User: A tryptophan on a loop stands out at this site on a fibronectin type III domain-containing protein from Nocardia.

The target sequence is: MRERAVAALRVTVAVTGRDTAEITWSPAGDARVKFEYARIFLVPLGTDATRRYLELVDGRRTAAVLRLPALPDGDYAIEVDAYGSASWGDGRLDGRGRSAAFTLGDRG

The starting nanobody is: QLQLVESGGGLVQAGGSMRLSCAASGTLNLQIYGWHRQAPGKQRELVAKIIGERTSYDDSVKGRFTISRDNTKNTVYLQMNSLKVEDTAVYYCAAIDVPNDPTTYWGQGTQVTVSS

This is the structural model for those sequences.
Amino acid sequence: MRERAVAALRVTVAVTGRDTAEITWSPAGDARVKFEYARIFLVPLGTDATRRYLELVDGRRTAAVLRLPALPDGDYAIEVDAYGSASWGDGRLDGRGRSAAFTLGDRG
Amino acid sequence: QLQLVESGGGLVQAGGSMRLSCAASGTLNLQIYGWHRQAPGKQRELVAKIIGERTSYDDSVKGRFTISRDNTKNTVYLQMNSLKVEDTAVYYCAAIDVPNDPTTYWGQGTQVTVSS
């Protein structure tokens, strides 16, 4: 059986207020990887909470602006799962990346 | 478990029109749909797809076929106009349940036969 590689994605996030995330993703070091769609997740950090599905994004986009749900104060990251055209019909994961952490809530 | 049910196929004369329907069971937020077809002796090929708000079509059907959906009914449609004999095939609906299970689900297929 041929082993399938999951490409690393470079993911960035910029949060405005508590409710708007500007997210980008791109393949690290491989410009030939093409995606058909992506799933965007919110990942609570410092807890055992399961990552939370946010949105599906049309796969040729590498950026999105999303509304965040109401969330407790805390640290979070964005995780992106991306799927290529060869995955049409089997849902195969072709790329994954996680952003740097960002904080929601007051700071001391 | 997702189930897809196609309907609307049958016999039509060349130049005619036909509308296929694909109803998905359950209360799922499906955002990826496709119509594929398989002619005798050929591989199954993608004809039209919706990903989110965007549609795309195989060049052989552009301008003649239109994919659309009704999110309140988990139903997707393929309107086929100006049908040609070479459009004869078994047509399959496909869907991906992105929030829960990214596995593609297939319908059983509906025969479309275009006579000259």
């Amino acid at each position: 059986m041929r082993e399938r590689a999951v490409a690393a994605l470079r993911v960035t996030v910029a949060v405005t207020g508590r409710d708007t995330a500007e997210i980008t993703w791109s393949p690290a070091g491989d410009a030939r990887v093409k995606f058909e769609y992506a799933r965007i997740f919110l990942v609570p950090l410092g807890t055992d909470a399961t990552r939370r599905y946010l949105e599906l994004v049309d796969g040729r986009r590498t950026a999105a602006v999303l509304r965040l749900p109401a969330l407790p104060d805390g640290d979070y990251a964005i995780e992106v799962d991306a799927y290529g055209s060869a995955s049409w019909g089997d849902g195969r994961l072709d790329g994954r990346g996680r952003s740097a952490a960002f904080t929601l809530g007051d700071r001391g | 478990q997702l189930q897809l049910v196609e309907s609307g196929g049958g016999l039509v004369q060349a130049g005619g029109s036909m509308r296929l329907s694909c109803a998905a069971s359950g209360t799922l937020n499906l955002q990826i749909y496709g119509w594929h077809r398989q002619a005798p002796g050929k591989q199954r090929e993608l004809v039209a797809k919706i990903i989110g708000e965007r549609t795309s079509y195989d060049d052989s059907v552009k301008g003649r076929f239109t994919i659309s959906r009704d999110n309140t009914k988990n139903t997707v449609y393929l309107q086929m106009n100006s049908l040609k004999v070479e459009d004869t095939a078994v047509y399959y609906c496909a869907a991906i349940d992105v929030p829960n299970d990214p596995t593609t689900y297939w319908g059983q297929g509906t025969q479309v036969t275009v006579s000259s």

How should I read the trials?

Model: Every structure and outcome here is computed, and none has been checked by experiment. Each trial is compared with the parent, the best design so far. Swaps are always in the binder, and numbering runs sequentially along each chain, without an antibody scheme.

User: What does Y33A do in CDR1?

Model: The starting design has no reliably modelled pose, so the contacts of Y33 are unknown. Predicted affinity increases, and this variant becomes the parent. A33 only grazes target W88, which suggests that the tyrosine's bulk gets in the way of docking.

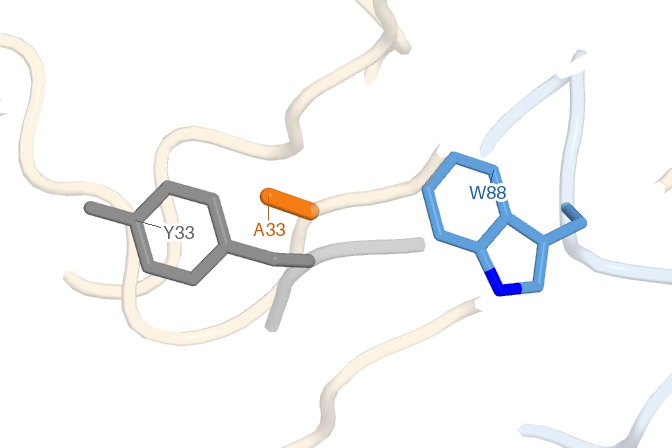
Y33A beside target W88, with the old side chain gray, the new one orange and the target blue. These views use one predicted model apiece and draw its polar contacts as dashes; the text goes by what most predictions agree on, which may be fewer bonds.

User: And V98L in CDR3?

Model: V98 rests against target R39, Y53 and L56, and its backbone hydrogen-bonds to R39. Predicted affinity decreases, so valine stays. The variant cannot be placed with confidence; perhaps the longer leucine fits poorly against these strands.

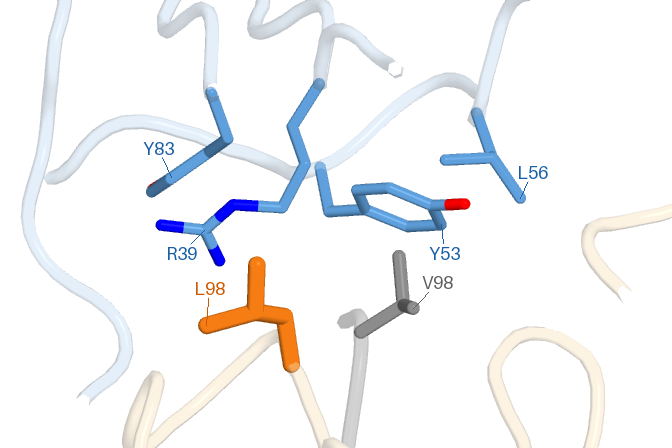
V98L laid onto the parent's pose, with target R39, Y53, L56 and Y83.

User: What about K49I with R54Y, both in CDR2?

Model: K49 forms a salt bridge with target E36 and leans on W88. R54 pairs with target D58, hydrogen-bonds to the E36 backbone and lies against the like-charged R60. Together the swaps sharply decrease predicted affinity. No dependable pose emerges. Removing both positive charges near acidic residues is a plausible cause, but neither swap is isolated.

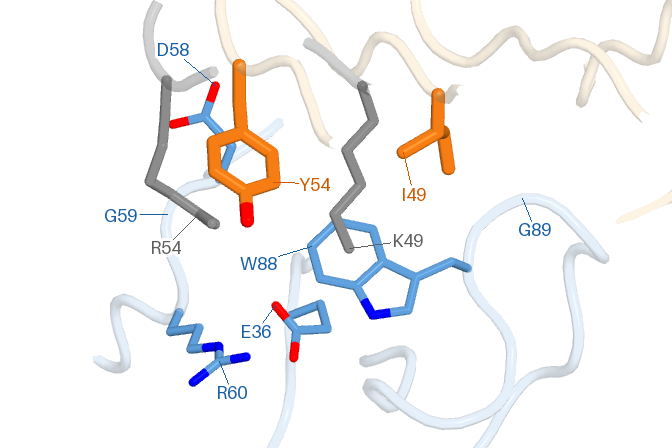
K49I and R54Y, with target E36, D58, R60 and W88.

User: How does A94M fare?

Model: A94, in CDR3, touches target W88. Predicted affinity is essentially unchanged, and the parent stands. Methionine meets the same ring, so there seems to be room for it but little to gain.

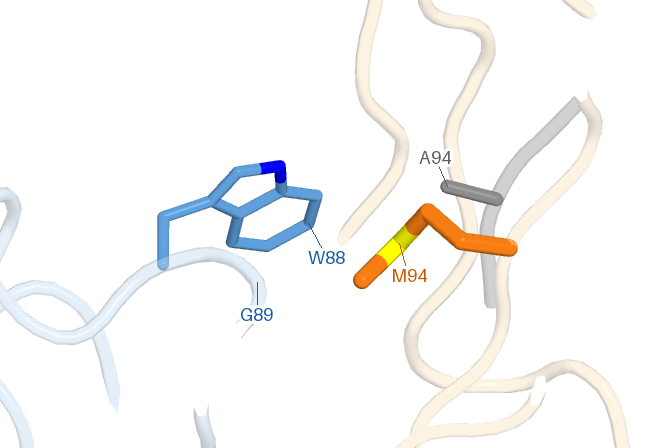
A94M near target W88 and G89.

User: What happens with I96P?

Model: I96, also in CDR3, just brushes target Y37. Proline decreases predicted affinity and leaves the pose uncertain. It restricts the backbone and removes an amide hydrogen, so it may distort the loop.

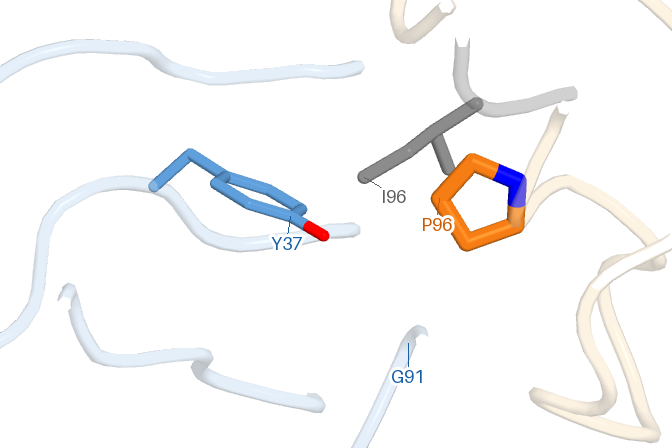
I96P with target Y37 and G91.

User: And P102L, further along CDR3?

Model: P102 sits against target Y83 and G91. The swap brings a large increase in predicted affinity and is carried forward. L102 keeps Y83 and reaches target R39, probably covering this surface better than the compact proline ring. Elsewhere, binder I32 leaves target W88 and binder T104 loses its contacts with G89, so a shift in seating may also matter.

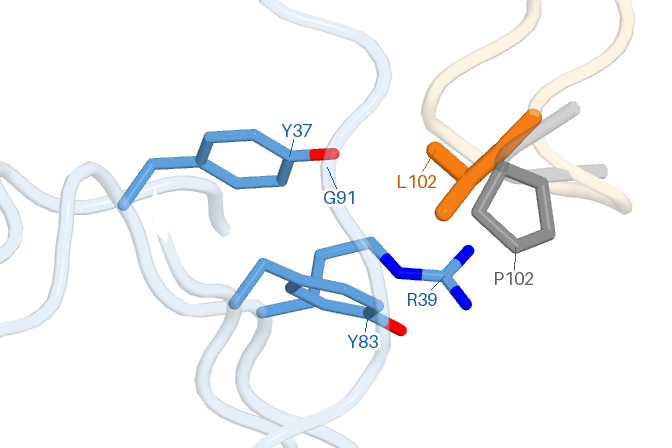
P102L among target Y37, R39, Y83 and G91.

User: What if R54T and I96F come together?

Model: R54 still engages target D58 and the E36 backbone, while I96 now lies along target W88, G89 and D90. Predicted affinity holds about level, so neither swap is kept. T54 trades the salt bridge for hydrogen bonds to target D58 and the G59 backbone, and no longer puts a positive charge near R60. F96 keeps W88 and G89 but loses D90. Gains and losses may cancel.

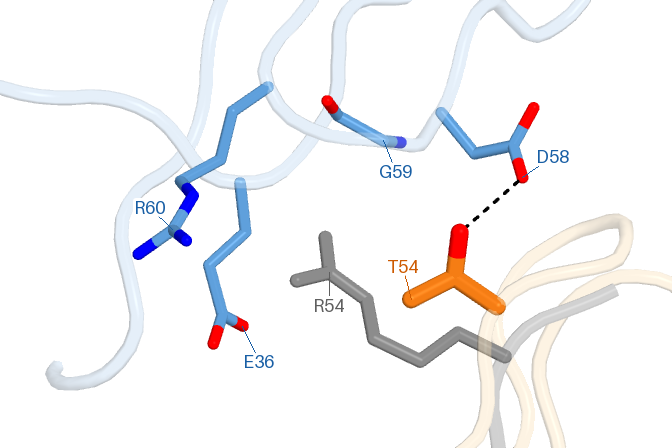
R54T with target E36, D58, G59 and R60.

User: What does I96F do alone?

Model: It replaces the same isoleucine on target W88, G89 and D90, and predicted affinity decreases. F96 again loses D90, and its rigid ring may suit this loop less well. The comparison suggests that R54T offsets the cost in the paired trial.

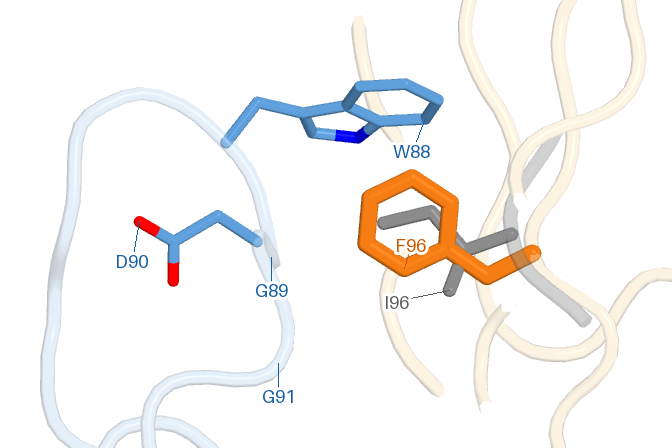
I96F against target W88, G89, D90 and G91.

User: How about I32H with K49Q?

Model: I32, in CDR1, nestles against target Y37 and L56, and K49 bridges to target E36 while touching W88. Predicted affinity decreases steeply. H32 instead meets target W88 and hydrogen-bonds to R39, while Q49 keeps W88 and bonds to the A86 backbone. These bonds apparently cannot replace the hydrophobic contacts and salt bridge, though each swap's share is unknown.

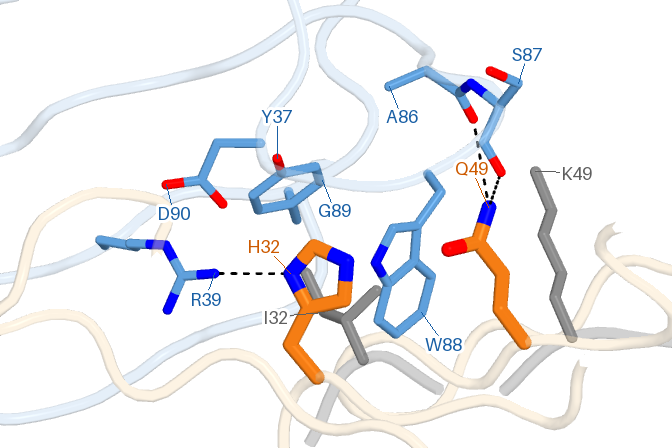
I32H and K49Q, with target Y37, R39, A86 and W88.

User: And R54Y with L102V?

Model: R54 pairs with target D58, and L102 covers target R39 and Y83. The result is a large decrease in predicted affinity. Y54 lies on target D58 and R60 without a salt bridge, and V102 keeps leucine's partners and adds G91. Binder N100 loses its backbone hydrogen bond to target R39, and binder K49 comes off W88. Either swap could be behind these losses.

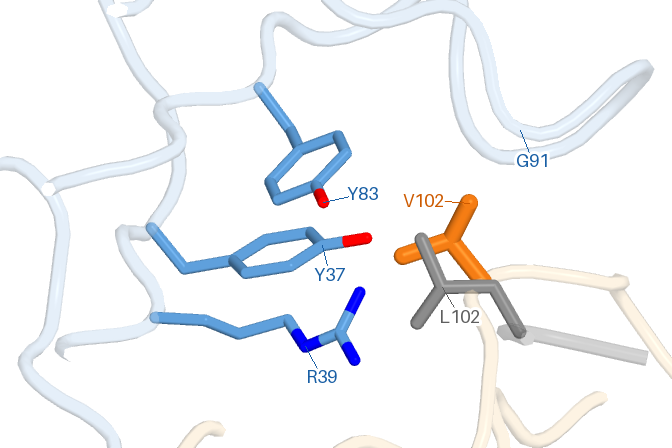
L102V with target Y37, R39, Y83 and G91.

User: What about I32T?

Model: I32 contacts target Y37 and L56. With threonine, predicted affinity decreases greatly. T32 leaves both for target W88, which suggests that a smaller, more polar side chain cannot hold that hydrophobic patch.

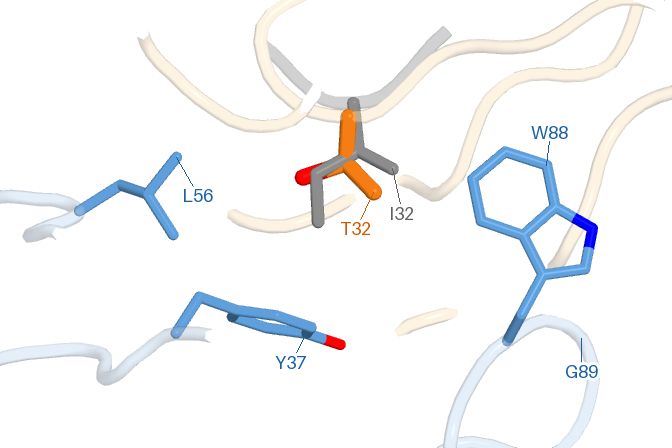
I32T near target Y37, L56, W88 and G89.

User: What comes of R54K with I96L?

Model: R54 bonds to target D58 and the E36 backbone near R60, and I96 spans target W88 to D90. Predicted affinity increases, and both swaps enter the parent. K54 only skims D58, and L96 touches just W88. These sparser contacts do not explain the gain. Less repulsion from R60 or a more comfortable leucine is possible, but neither swap can be credited alone.

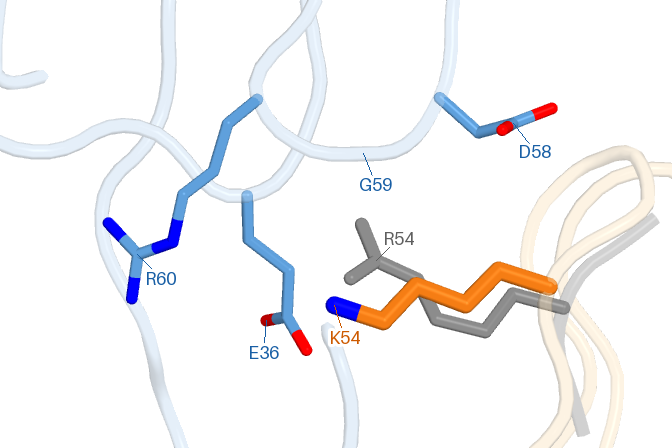
R54K with target E36, D58, G59 and R60.

User: And I32E?

Model: In the new parent, I32 still lies on target Y37 and L56. Glutamate causes a steep decrease in predicted affinity, with no trustworthy pose. Burying a charge against those side chains is probably costly.

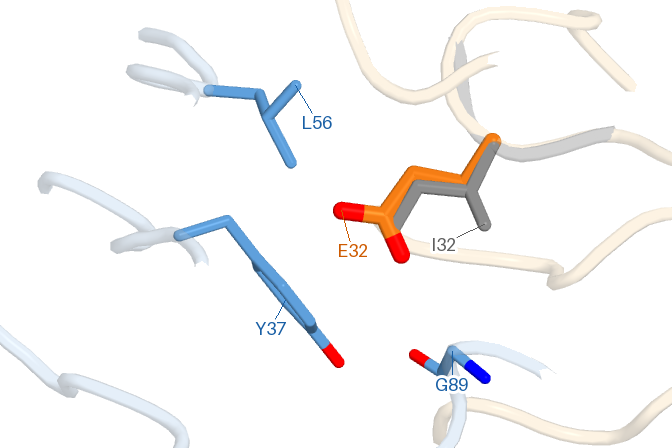
I32E laid onto the parent's pose, with target Y37, L56 and G89.

User: What does I51H do in CDR2?

Model: I51 presses against target E36 and Y37. Predicted affinity decreases by a wide margin. H51 keeps only Y37, and binder K49 loses its salt bridge with E36, so isoleucine may help hold that pair in place.

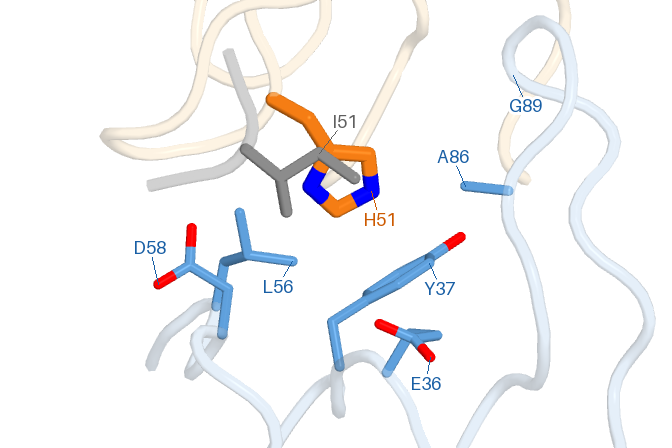
I51H with target E36, Y37, L56 and D58.

User: How do G52R and L96Y fare together?

Model: G52, in CDR2, makes glancing contact with target L56 and D58, and L96 rests on target W88. The pair strongly decreases predicted affinity. Yet R52 gains a salt bridge with target E55 and a hydrogen bond to the L56 backbone, and Y96 bonds to the target's G89 backbone. Possible costs are that R52 approaches the positive target R61 and that binder A94 loses W88. The two swaps cannot be separated here.

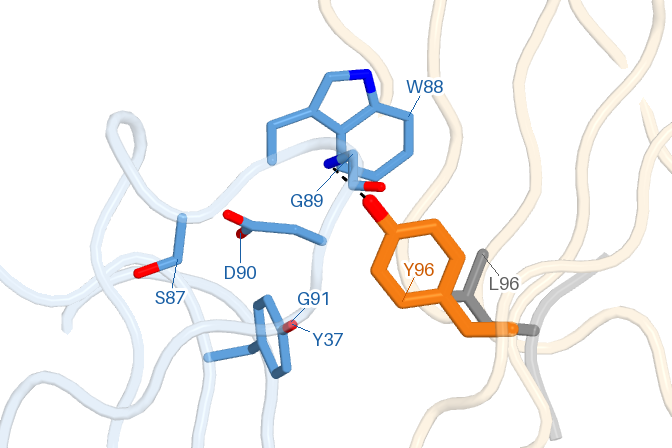
L96Y beside target Y37, W88, G89 and D90.

User: What about G34S in CDR1?

Model: G34 is only just in reach of target W88. Serine decreases predicted affinity. S34 meets the ring more fully, but binder H36 loses its contact there, so even a small side chain may nudge the tryptophan out of position.

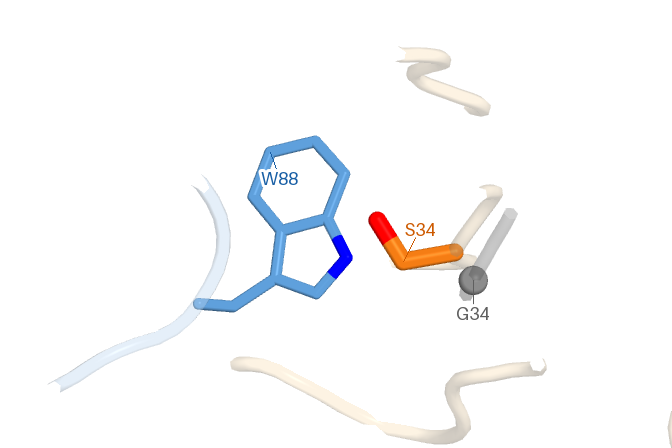
G34S next to target W88.

User: And K49F?

Model: K49 pairs with target E36, hydrogen-bonds to the A86 backbone and lies along W88. Predicted affinity decreases sharply. F49 keeps only W88, and binder I51 also loses E36. Lysine probably fits because its carbon chain covers the ring while its charged tip serves the polar partners.

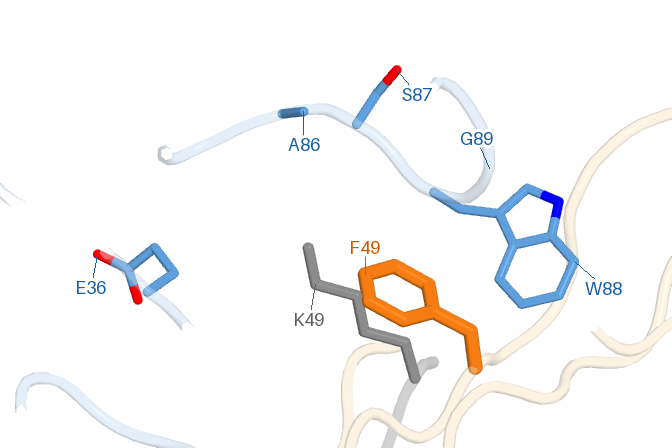
K49F with target E36, A86 and W88.

User: Which design ranks highest overall?

Model: It is the one carrying Y33A, R54K, I96L and P102L. Its predicted affinity is far above that of the start, and its interface is modelled with confidence.

Its sequence is: QLQLVESGGGLVQAGGSMRLSCAASGTLNLQIAGWHRQAPGKQRELVAKIIGEKTSYDDSVKGRFTISRDNTKNTVYLQMNSLKVEDTAVYYCAALDVPNDLTTYWGQGTQVTVSS

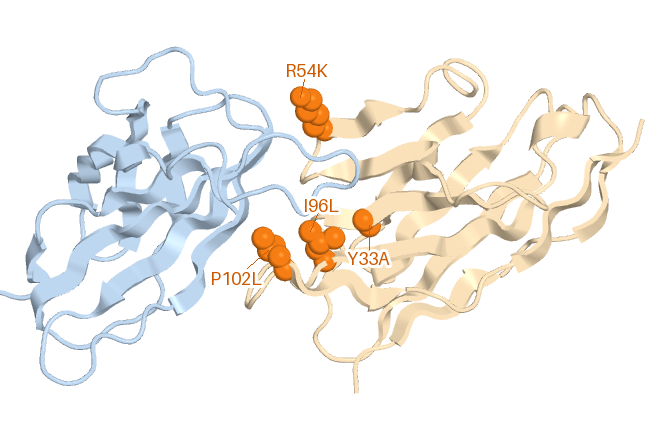
The whole final complex, with the target pale blue, the binder pale orange and the side chains that differ from the start as orange spheres.

User: What does this target want from a binder?

Model: The predictions favor surrounding target W88 with binder H36, L46, K49, A94, L96 and T104, while keeping positions 33 and 34 small. They favor lysine at 49 to pair with target E36, with hydrophobic I51 alongside. On the target's strands they favor aliphatic side chains: binder I32 on Y37 and L56, binder V98 on R39, Y53 and L56, and binder L102 on R39 and Y83. The backbone of binder V98 and N100 adds hydrogen bonds to target R39.

Binder position 54 appears to accept lysine or threonine, though both are seen only in paired swaps. The predictions disfavor polar or charged residues at 32, histidine at 51, loss of the charge at 49, leucine at 98, and proline or phenylalanine at 96.